# Nanobody edits against a DnaA N-terminal domain-containing protein

The target is a DnaA N-terminal domain-containing protein from Bacteroidota.

Target sequence: MTALTVWNNCLSFVKDNIQLQAYKTWFEPIIPIKLQDNILSVQVPSKFFYEWLEEHYVKLLKVALTKELGKDAKLVYIIKMENNYGK

Starting nanobody, numbered sequentially along the chain: QVQLVESGGGPVEAGGSLRLSCAASGRTSGILLMAWFRQAPGKEREFLSVLVWKLNEISIADSVKGRFTMSRDPAKITVYLQMNGLKPEDTAVYYCAADSSGSFVLVSDPSDYDDWGQGTQVTVSS

Predicted complex (target, then binder):
Amino acid sequence: MTALTVWNNCLSFVKDNIQLQAYKTWFEPIIPIKLQDNILSVQVPSKFFYEWLEEHYVKLLKVALTKELGKDAKLVYIIKMENNYGK
Amino acid sequence: QVQLVESGGGPVEAGGSLRLSCAASGRTSGILLMAWFRQAPGKEREFLSVLVWKLNEISIADSVKGRFTMSRDPAKITVYLQMNGLKPEDTAVYYCAADSSGSFVLVSDPSDYDDWGQGTQVTVSS
Repeated sequence: MTALTVWNNCLSFVKDNIQLQAYKTWFEPIIPIKLQDNILSVQVPSKFFYEWLEEHYVKLLKVALTKELGKDAKLVYIIKMENNYGK
Repeated sequence: QVQLVESGGGPVEAGGSLRLSCAASGRTSGILLMAWFRQAPGKEREFLSVLVWKLNEISIADSVKGRFTMSRDPAKITVYLQMNGLKPEDTAVYYCAADSSGSFVLVSDPSDYDDWGQGTQVTVSS
């Protein structure tokens, strides 16, 4: 399975369990990068996104990832690398 | 449970290059991340680069992109930081870090790393 396929399956589960606006705000901006075995890497827009996900959605994400990748699933967050122009 | 030893630091002239090495030993089979950070006096630890070991995926901080590159030697469980075009602002203690225990981790957050080396001093003269 690819990173995109696994992540889309996780998102399908998440979408059914939270308000649509929360889904659009916190999950739609996440971009899957790479998958090997039980390890998935994703890009998030900022450290604030990561902190919010960990505070409010970590249990939901663990359920979703365990269904797709097993109990030893790992989720690695990488902050989006942006051009510094216009900051 | 993982021991990390940095080497390759020292004095260097502005515009010069250094290659840092970090060798891991101990219980290395569970390593998820190996990363480079640096800390100048009076400043917070700054993320530089990370290797997600089993994905062979490297990310480099924007502040050093184009000058610093990261690589690995999988046979030795060793990572390298090649530093080119060094500036006086690069003067710092450079640290290697590893994470083996996290399930959900942010690669650029020093609090997500279990094991740290002692650091190697890099001093860039003008």

Every structure and every effect on binding described here is predicted by computation, not measured.

## CDR3 and CDR1 at the target's strands

What happens when the binder's CDR3 is edited from leucine 106 to tyrosine and valine 107 to threonine? Leu106 rests against target Lys47, Tyr50, Tyr77 and Ile79, while Val107 pairs its backbone with Tyr77 and touches Ile78. The candidate ranks far worse than the starting design, which remains the running best. Thr107 adds a hydrogen bond to the Tyr77 backbone, but the Lys47 and Ile78 contacts go, as does the hydrogen bond from binder Asp112 to target Tyr50. Either edit could be responsible.

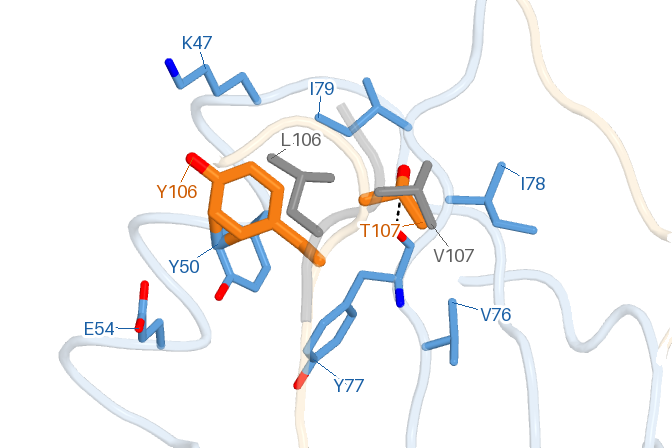
Leucine 106 to tyrosine and valine 107 to threonine near target Lys47, Tyr50 and Tyr77 to Ile79, with old side chains gray, new ones orange and target residues blue. Dashes in these pictures mark polar contacts in a single prediction; only those that persist from model to model count as bonds in the text.

How does serine 108 to glutamate fare? This CDR3 serine only grazes target Ile79. Computed binding goes down sharply. Glu108 makes fuller contact with Ile79, so the contacts do not explain the drop.

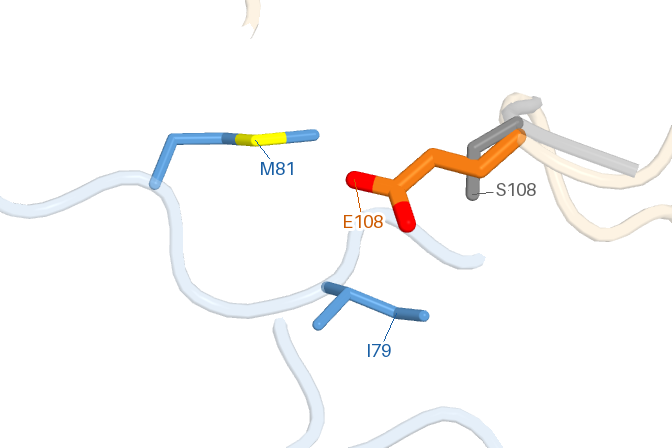
Serine 108 to glutamate, with target Ile79 and Met81.

What about leucine 32 to phenylalanine, in CDR1? Leu32 sits against target Ile39, Lys74 and Val76. The candidate ranks far worse, and no reliable bound structure emerges. The ring may be too bulky for the space that leucine fills.

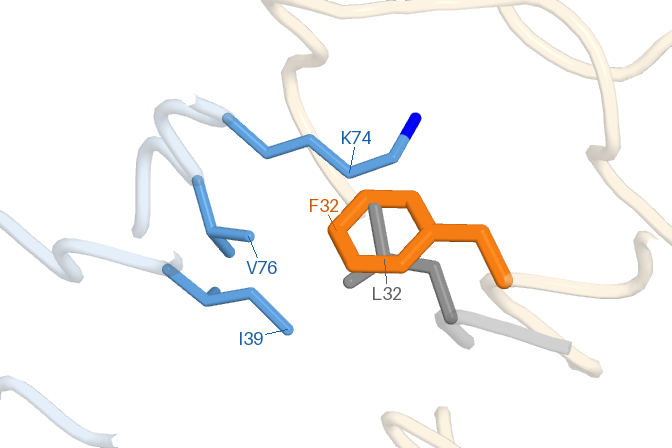
Leucine 32 to phenylalanine, with target Ile39, Lys74 and Val76.

What does serine 108 to alanine do to a position that just brushes target Ile79? The modelled interaction gets much weaker. Ala108 touches Ile79 just as lightly, and binder Leu55 loses contact with target Leu35. These small shifts leave the large effect unexplained.

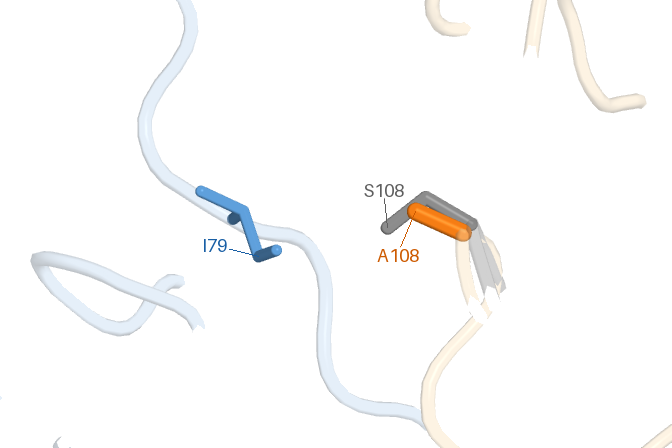
Serine 108 to alanine, with target Ile79.

## CDR2 and the middle of CDR3

How do leucine 55 to aspartate and glycine 102 to tryptophan work together? Leu55, in CDR2, lies against target Lys34, Leu35, Gln36 and Ile39, and its backbone hydrogen-bonds to Lys34. The backbone of Gly102, in CDR3, bonds to target Lys74. The pair is expected to reduce affinity greatly, and the binder cannot be placed with confidence. Either a charge replacing a hydrophobic contact or a large ring replacing glycine could be the cause.

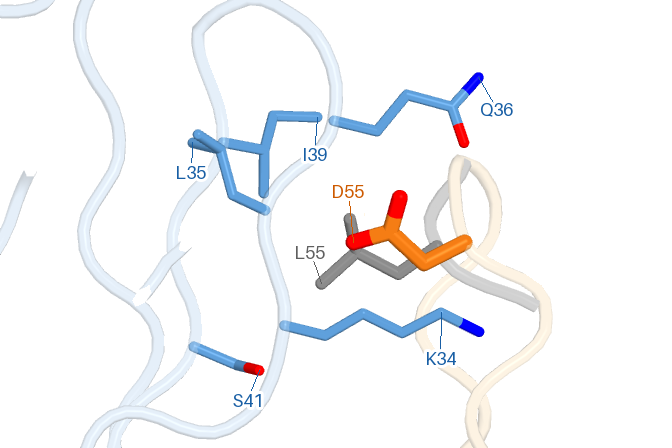
Leucine 55 to aspartate, laid onto the earlier design's pose, with target Lys34, Leu35, Gln36, Ile39 and Ser41.

And leucine 55 to isoleucine, alone? The leucine covers the same target patch of Lys34 to Gln36 and Ile39. This candidate ranks far worse, with an uncertain binding position. Isoleucine is similarly hydrophobic but branches closer to the backbone, which suggests that shape matters here.

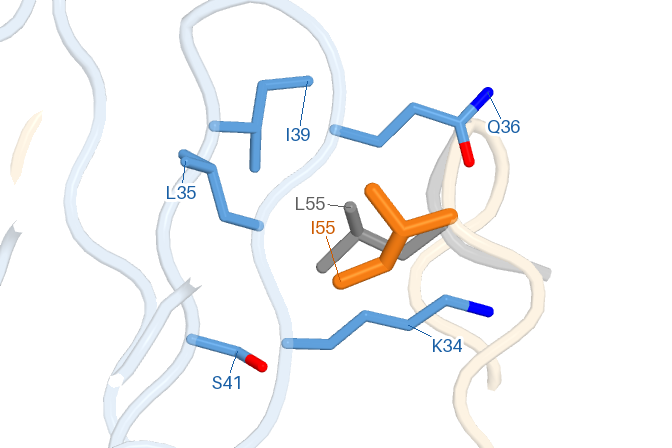
Leucine 55 to isoleucine, with target Lys34, Leu35, Gln36, Ile39 and Ser41.

What follows from serine 103 to asparagine with aspartate 109 to asparagine, both in CDR3? Ser103 pairs its backbone with target Leu75, and Asp109 lies at the edge of contact with target Lys47. Computed binding falls a long way. Asn103 keeps the pairing and adds a hydrogen bond to target Lys74, while Asn109 skims Lys47 and Tyr50. Removing a negative charge near Lys47 may hurt, but neither edit is tested alone.

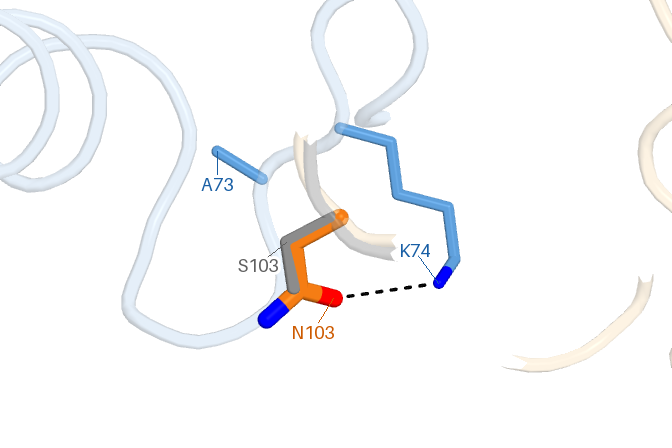
Serine 103 to asparagine, with target Ala73 and Lys74.

What is the effect of serine 103 to glycine with leucine 106 to phenylalanine? Ser103 holds target Leu75 through the backbone, and Leu106 meets target Lys47, Tyr50, Tyr77 and Ile79. The modelled interaction becomes far weaker. Both positions keep their partners, but binder Asp112 loses its bond to Tyr50. Glycine might loosen the loop, or the ring might nudge Tyr50.

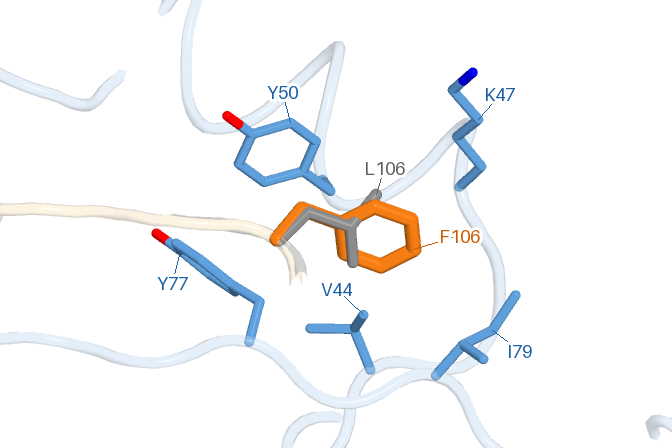
Leucine 106 to phenylalanine, with target Val44, Lys47, Tyr50, Tyr77 and Ile79.

What does a charge reversal in CDR2, lysine 54 to glutamate, bring? Lys54 leans on target Ile39. The candidate ranks about the same, and the running best stays. Glu54 also leans on Ile39, so the contact probably uses the side chain's carbon stem rather than its charge.

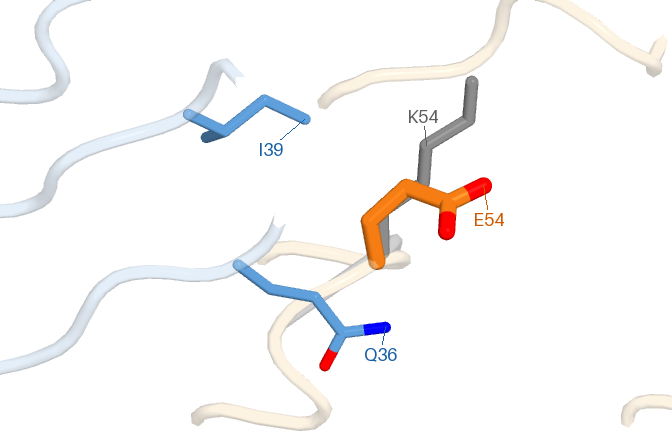
Lysine 54 to glutamate, with target Gln36 and Ile39.

How does serine 103 to asparagine fare with phenylalanine 104 to tyrosine? Next to the Ser103 backbone pairing with target Leu75, Phe104 contacts target Val58, Leu61, Lys62 and Leu65 on a helix, plus Leu75 and Tyr77 on the strand. Computed binding goes down. Asn103 again bonds to target Lys74, but Tyr104 retains only Lys62, Leu65 and Leu75, and the bond from binder Asp112 to target Tyr50 disappears. The longer side chain may fit less well, though the asparagine could also contribute.

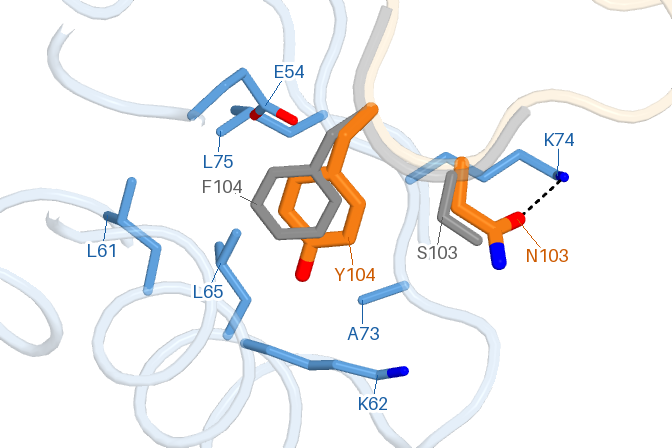
Serine 103 to asparagine and phenylalanine 104 to tyrosine, with target Glu54, Leu61, Lys62, Leu65, Lys74 and Leu75.

What about valine 105 to leucine with leucine 106 to lysine? Val105 forms backbone hydrogen bonds with target Leu75 and Tyr77 and touches Val76. Leu106 occupies the site by target Lys47, Tyr50, Tyr77 and Ile79. The candidate ranks far worse and yields no trustworthy complex. Leucine favors a strand less than valine does, and Lys106 could repel Lys47, so either edit might disrupt the pairing.

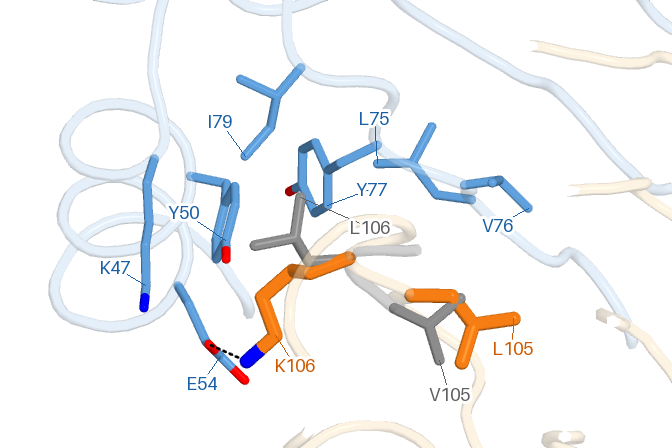
Valine 105 to leucine and leucine 106 to lysine, with target Lys47, Tyr50, Leu75 to Tyr77 and Ile79.

How does the opposite charge behave, with leucine 106 to glutamate? The leucine's neighbors are still target Lys47, Tyr50, Tyr77 and Ile79. The edit is expected to reduce affinity. Glu106 forms a salt bridge with Lys47 and keeps the other partners, but binder Asp112 no longer bonds to Tyr50. The salt bridge probably does not repay the cost of putting a charge among mostly hydrophobic side chains.

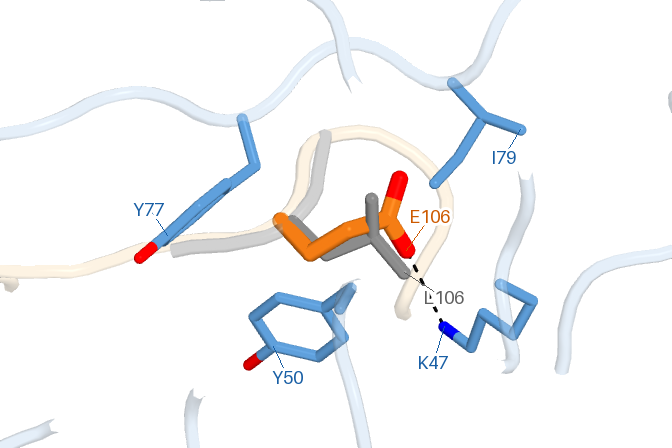
Leucine 106 to glutamate, with target Lys47, Tyr50, Tyr77 and Ile79.

## Around target Val76 and along CDR3

What does valine 52 to isoleucine do in CDR2? Val52 touches target Val76. The modelled interaction gets stronger, and this candidate becomes the running best. Ile52 has the same partner, and its extra carbon probably fills the space beside Val76 more snugly.

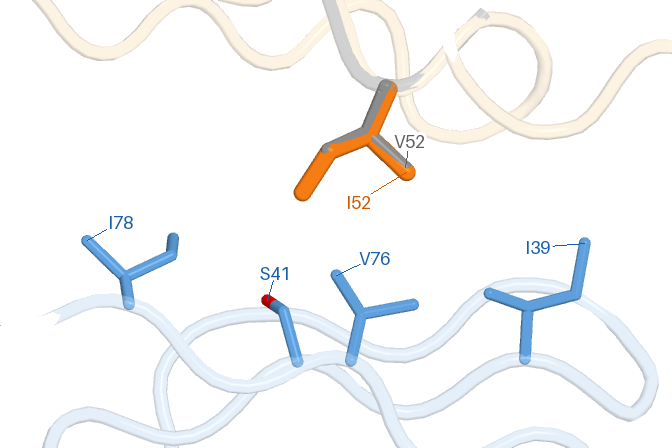
Valine 52 to isoleucine, with target Ile39, Ser41, Val76 and Ile78.

With Ile52 carried forward, how does leucine 32 to lysine fare? Leu32 contacts target Ile39, Lys74 and Val76. Computed binding drops steeply. Lys32 keeps Ile39 and Lys74 but gives up Val76, which binder Leu33 now touches. Salt bridges appear from binder Lys54 to target Asp37 and from binder Asp99 to target Lys74, yet they apparently cannot replace leucine's hydrophobic fit.

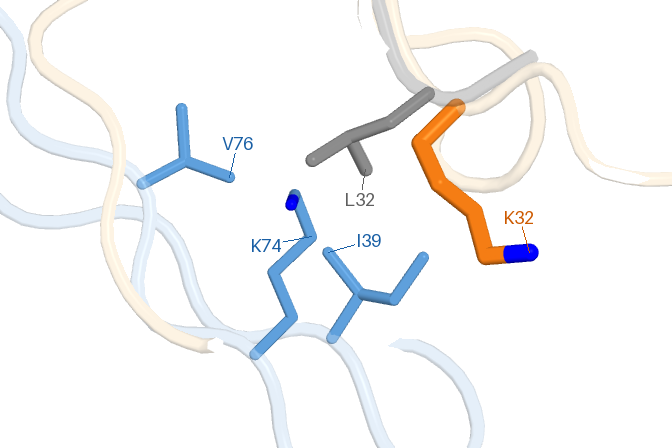
Leucine 32 to lysine, with target Ile39, Lys74 and Val76.

What comes of serine 101 to glycine with leucine 106 to methionine? Ser101, in CDR3, hardly reaches target Lys74, while Leu106 sits among target Lys47, Tyr50, Tyr77 and Ile79. The candidate ranks far below the running best. Gly101 remains marginal, Met106 loses Lys47, and binder Phe104 picks up Tyr77. Both edits add flexibility, which may be costly, but their effects cannot be separated.

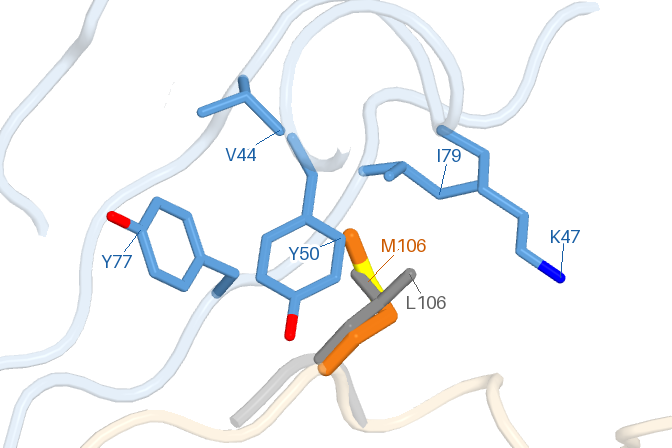
Leucine 106 to methionine, with target Val44, Lys47, Tyr50, Tyr77 and Ile79.

And phenylalanine 104 to histidine? In the running best, Phe104 lies against target Val58, Leu61, Lys62, Leu65 and Leu75. Computed binding goes up, making this the new running best. His104 keeps Lys62 and Leu75, drops the others, and now touches and hydrogen-bonds to target Glu54. Elsewhere, binder Phe47 reaches target Met81, and binder Leu32 leaves target Lys74. A compact ring with a polar partner seems to suit this site better than broader hydrophobic contact.

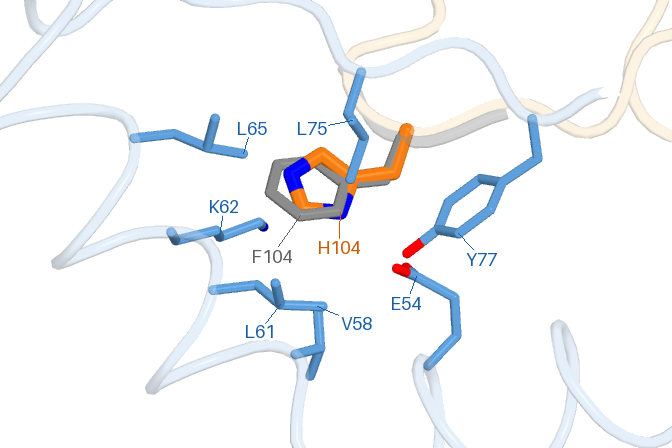
Phenylalanine 104 to histidine, with target Glu54, Val58, Leu61, Lys62, Leu65 and Leu75.

On the design with Ile52 and His104, what does leucine 32 to glutamine do? Leu32 now touches target Ile39 and Val76. The modelled interaction is much weaker. Gln32 abandons both and hydrogen-bonds to target Lys74. The shifts seen with lysine recur at binder Leu33, Lys54 and Asp99, while binder Val105 loses target Val76 and binder Phe47 loses target Met81. Together, the variants at position 32 suggest a need for a hydrophobic side chain of about leucine's size.

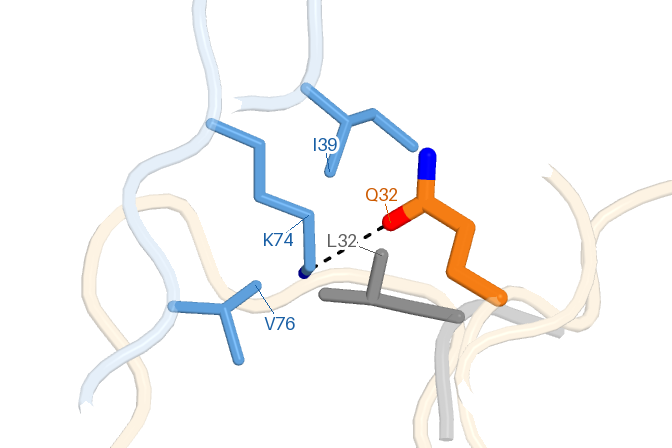
Leucine 32 to glutamine, with target Ile39, Lys74 and Val76.

What happens with aspartate 99 to glutamine and serine 108 to glutamate, both in CDR3? Asp99 has no consistent target contact, and Ser108 only grazes target Ile79. The pair is expected to enhance affinity, and both edits are kept. Gln99 also lacks a steady partner, but Glu108 lies against target Ile78 and Ile79 and hydrogen-bonds to the Ile79 backbone. Binder Asp109 gains a salt bridge with target Lys47. Glu108 alone ranked far worse in the starting design, so the gain may depend on Gln99, on the edits already carried forward, or on both.

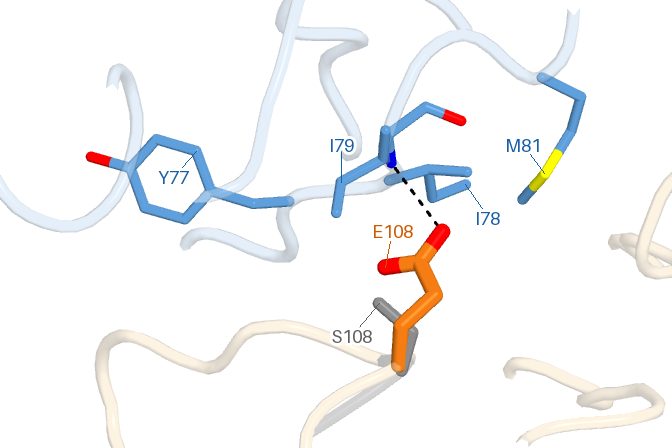
Serine 108 to glutamate, with target Tyr77, Ile78, Ile79 and Met81.

## The whole interface

The best design overall combines valine 52 to isoleucine, aspartate 99 to glutamine, phenylalanine 104 to histidine and serine 108 to glutamate. It ranks far better than the start, and its interface is predicted with confidence.

Final nanobody: QVQLVESGGGPVEAGGSLRLSCAASGRTSGILLMAWFRQAPGKEREFLSVLIWKLNEISIADSVKGRFTMSRDPAKITVYLQMNGLKPEDTAVYYCAAQSSGSHVLVEDPSDYDDWGQGTQVTVSS

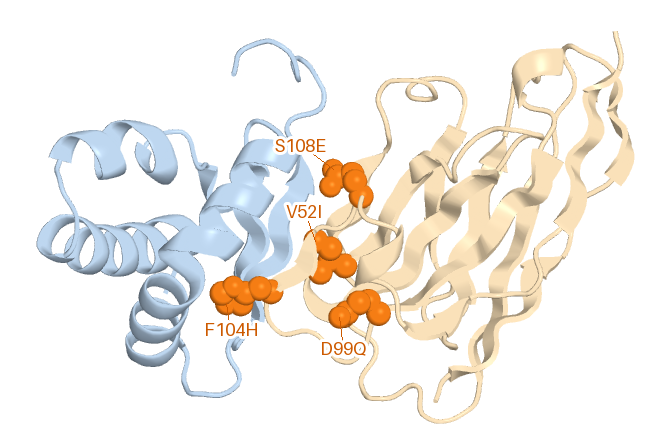
The final complex, with the target pale blue, the binder pale orange and side chains that differ from the start as orange spheres.

The predictions favor a binder whose CDR3 runs alongside the target's strand, with the backbones of binder residues 103, 105 and 107 bonded to target Leu75 and Tyr77. Binder Gly102, Ser103, Val105 and Val107 are best left in place, although each was edited only as part of a pair.

Around that pairing, the predictions favor well-fitted aliphatic side chains on the binder: Leu32 against target Ile39 and Val76, Ile52 against Val76, Leu55 over Lys34 to Gln36 and Ile39, and Leu106 among Lys47, Tyr50, Tyr77 and Ile79. Binder position 54 accepts either charge.

Polar groups are favored where they reach particular partners: binder His104 with target Glu54, Asp109 with Lys47, and Asp112 with Tyr50. Binder Glu108, bonded to the target's Ile79 backbone, is supported only in the company of Ile52, Gln99 and His104.

The predictions argue against aromatic or polar replacements for binder Leu32, even a close substitute for Leu55, and a charge at position 106. A new hydrogen bond or salt bridge does not make up for displacing one of these leucines in any candidate tried.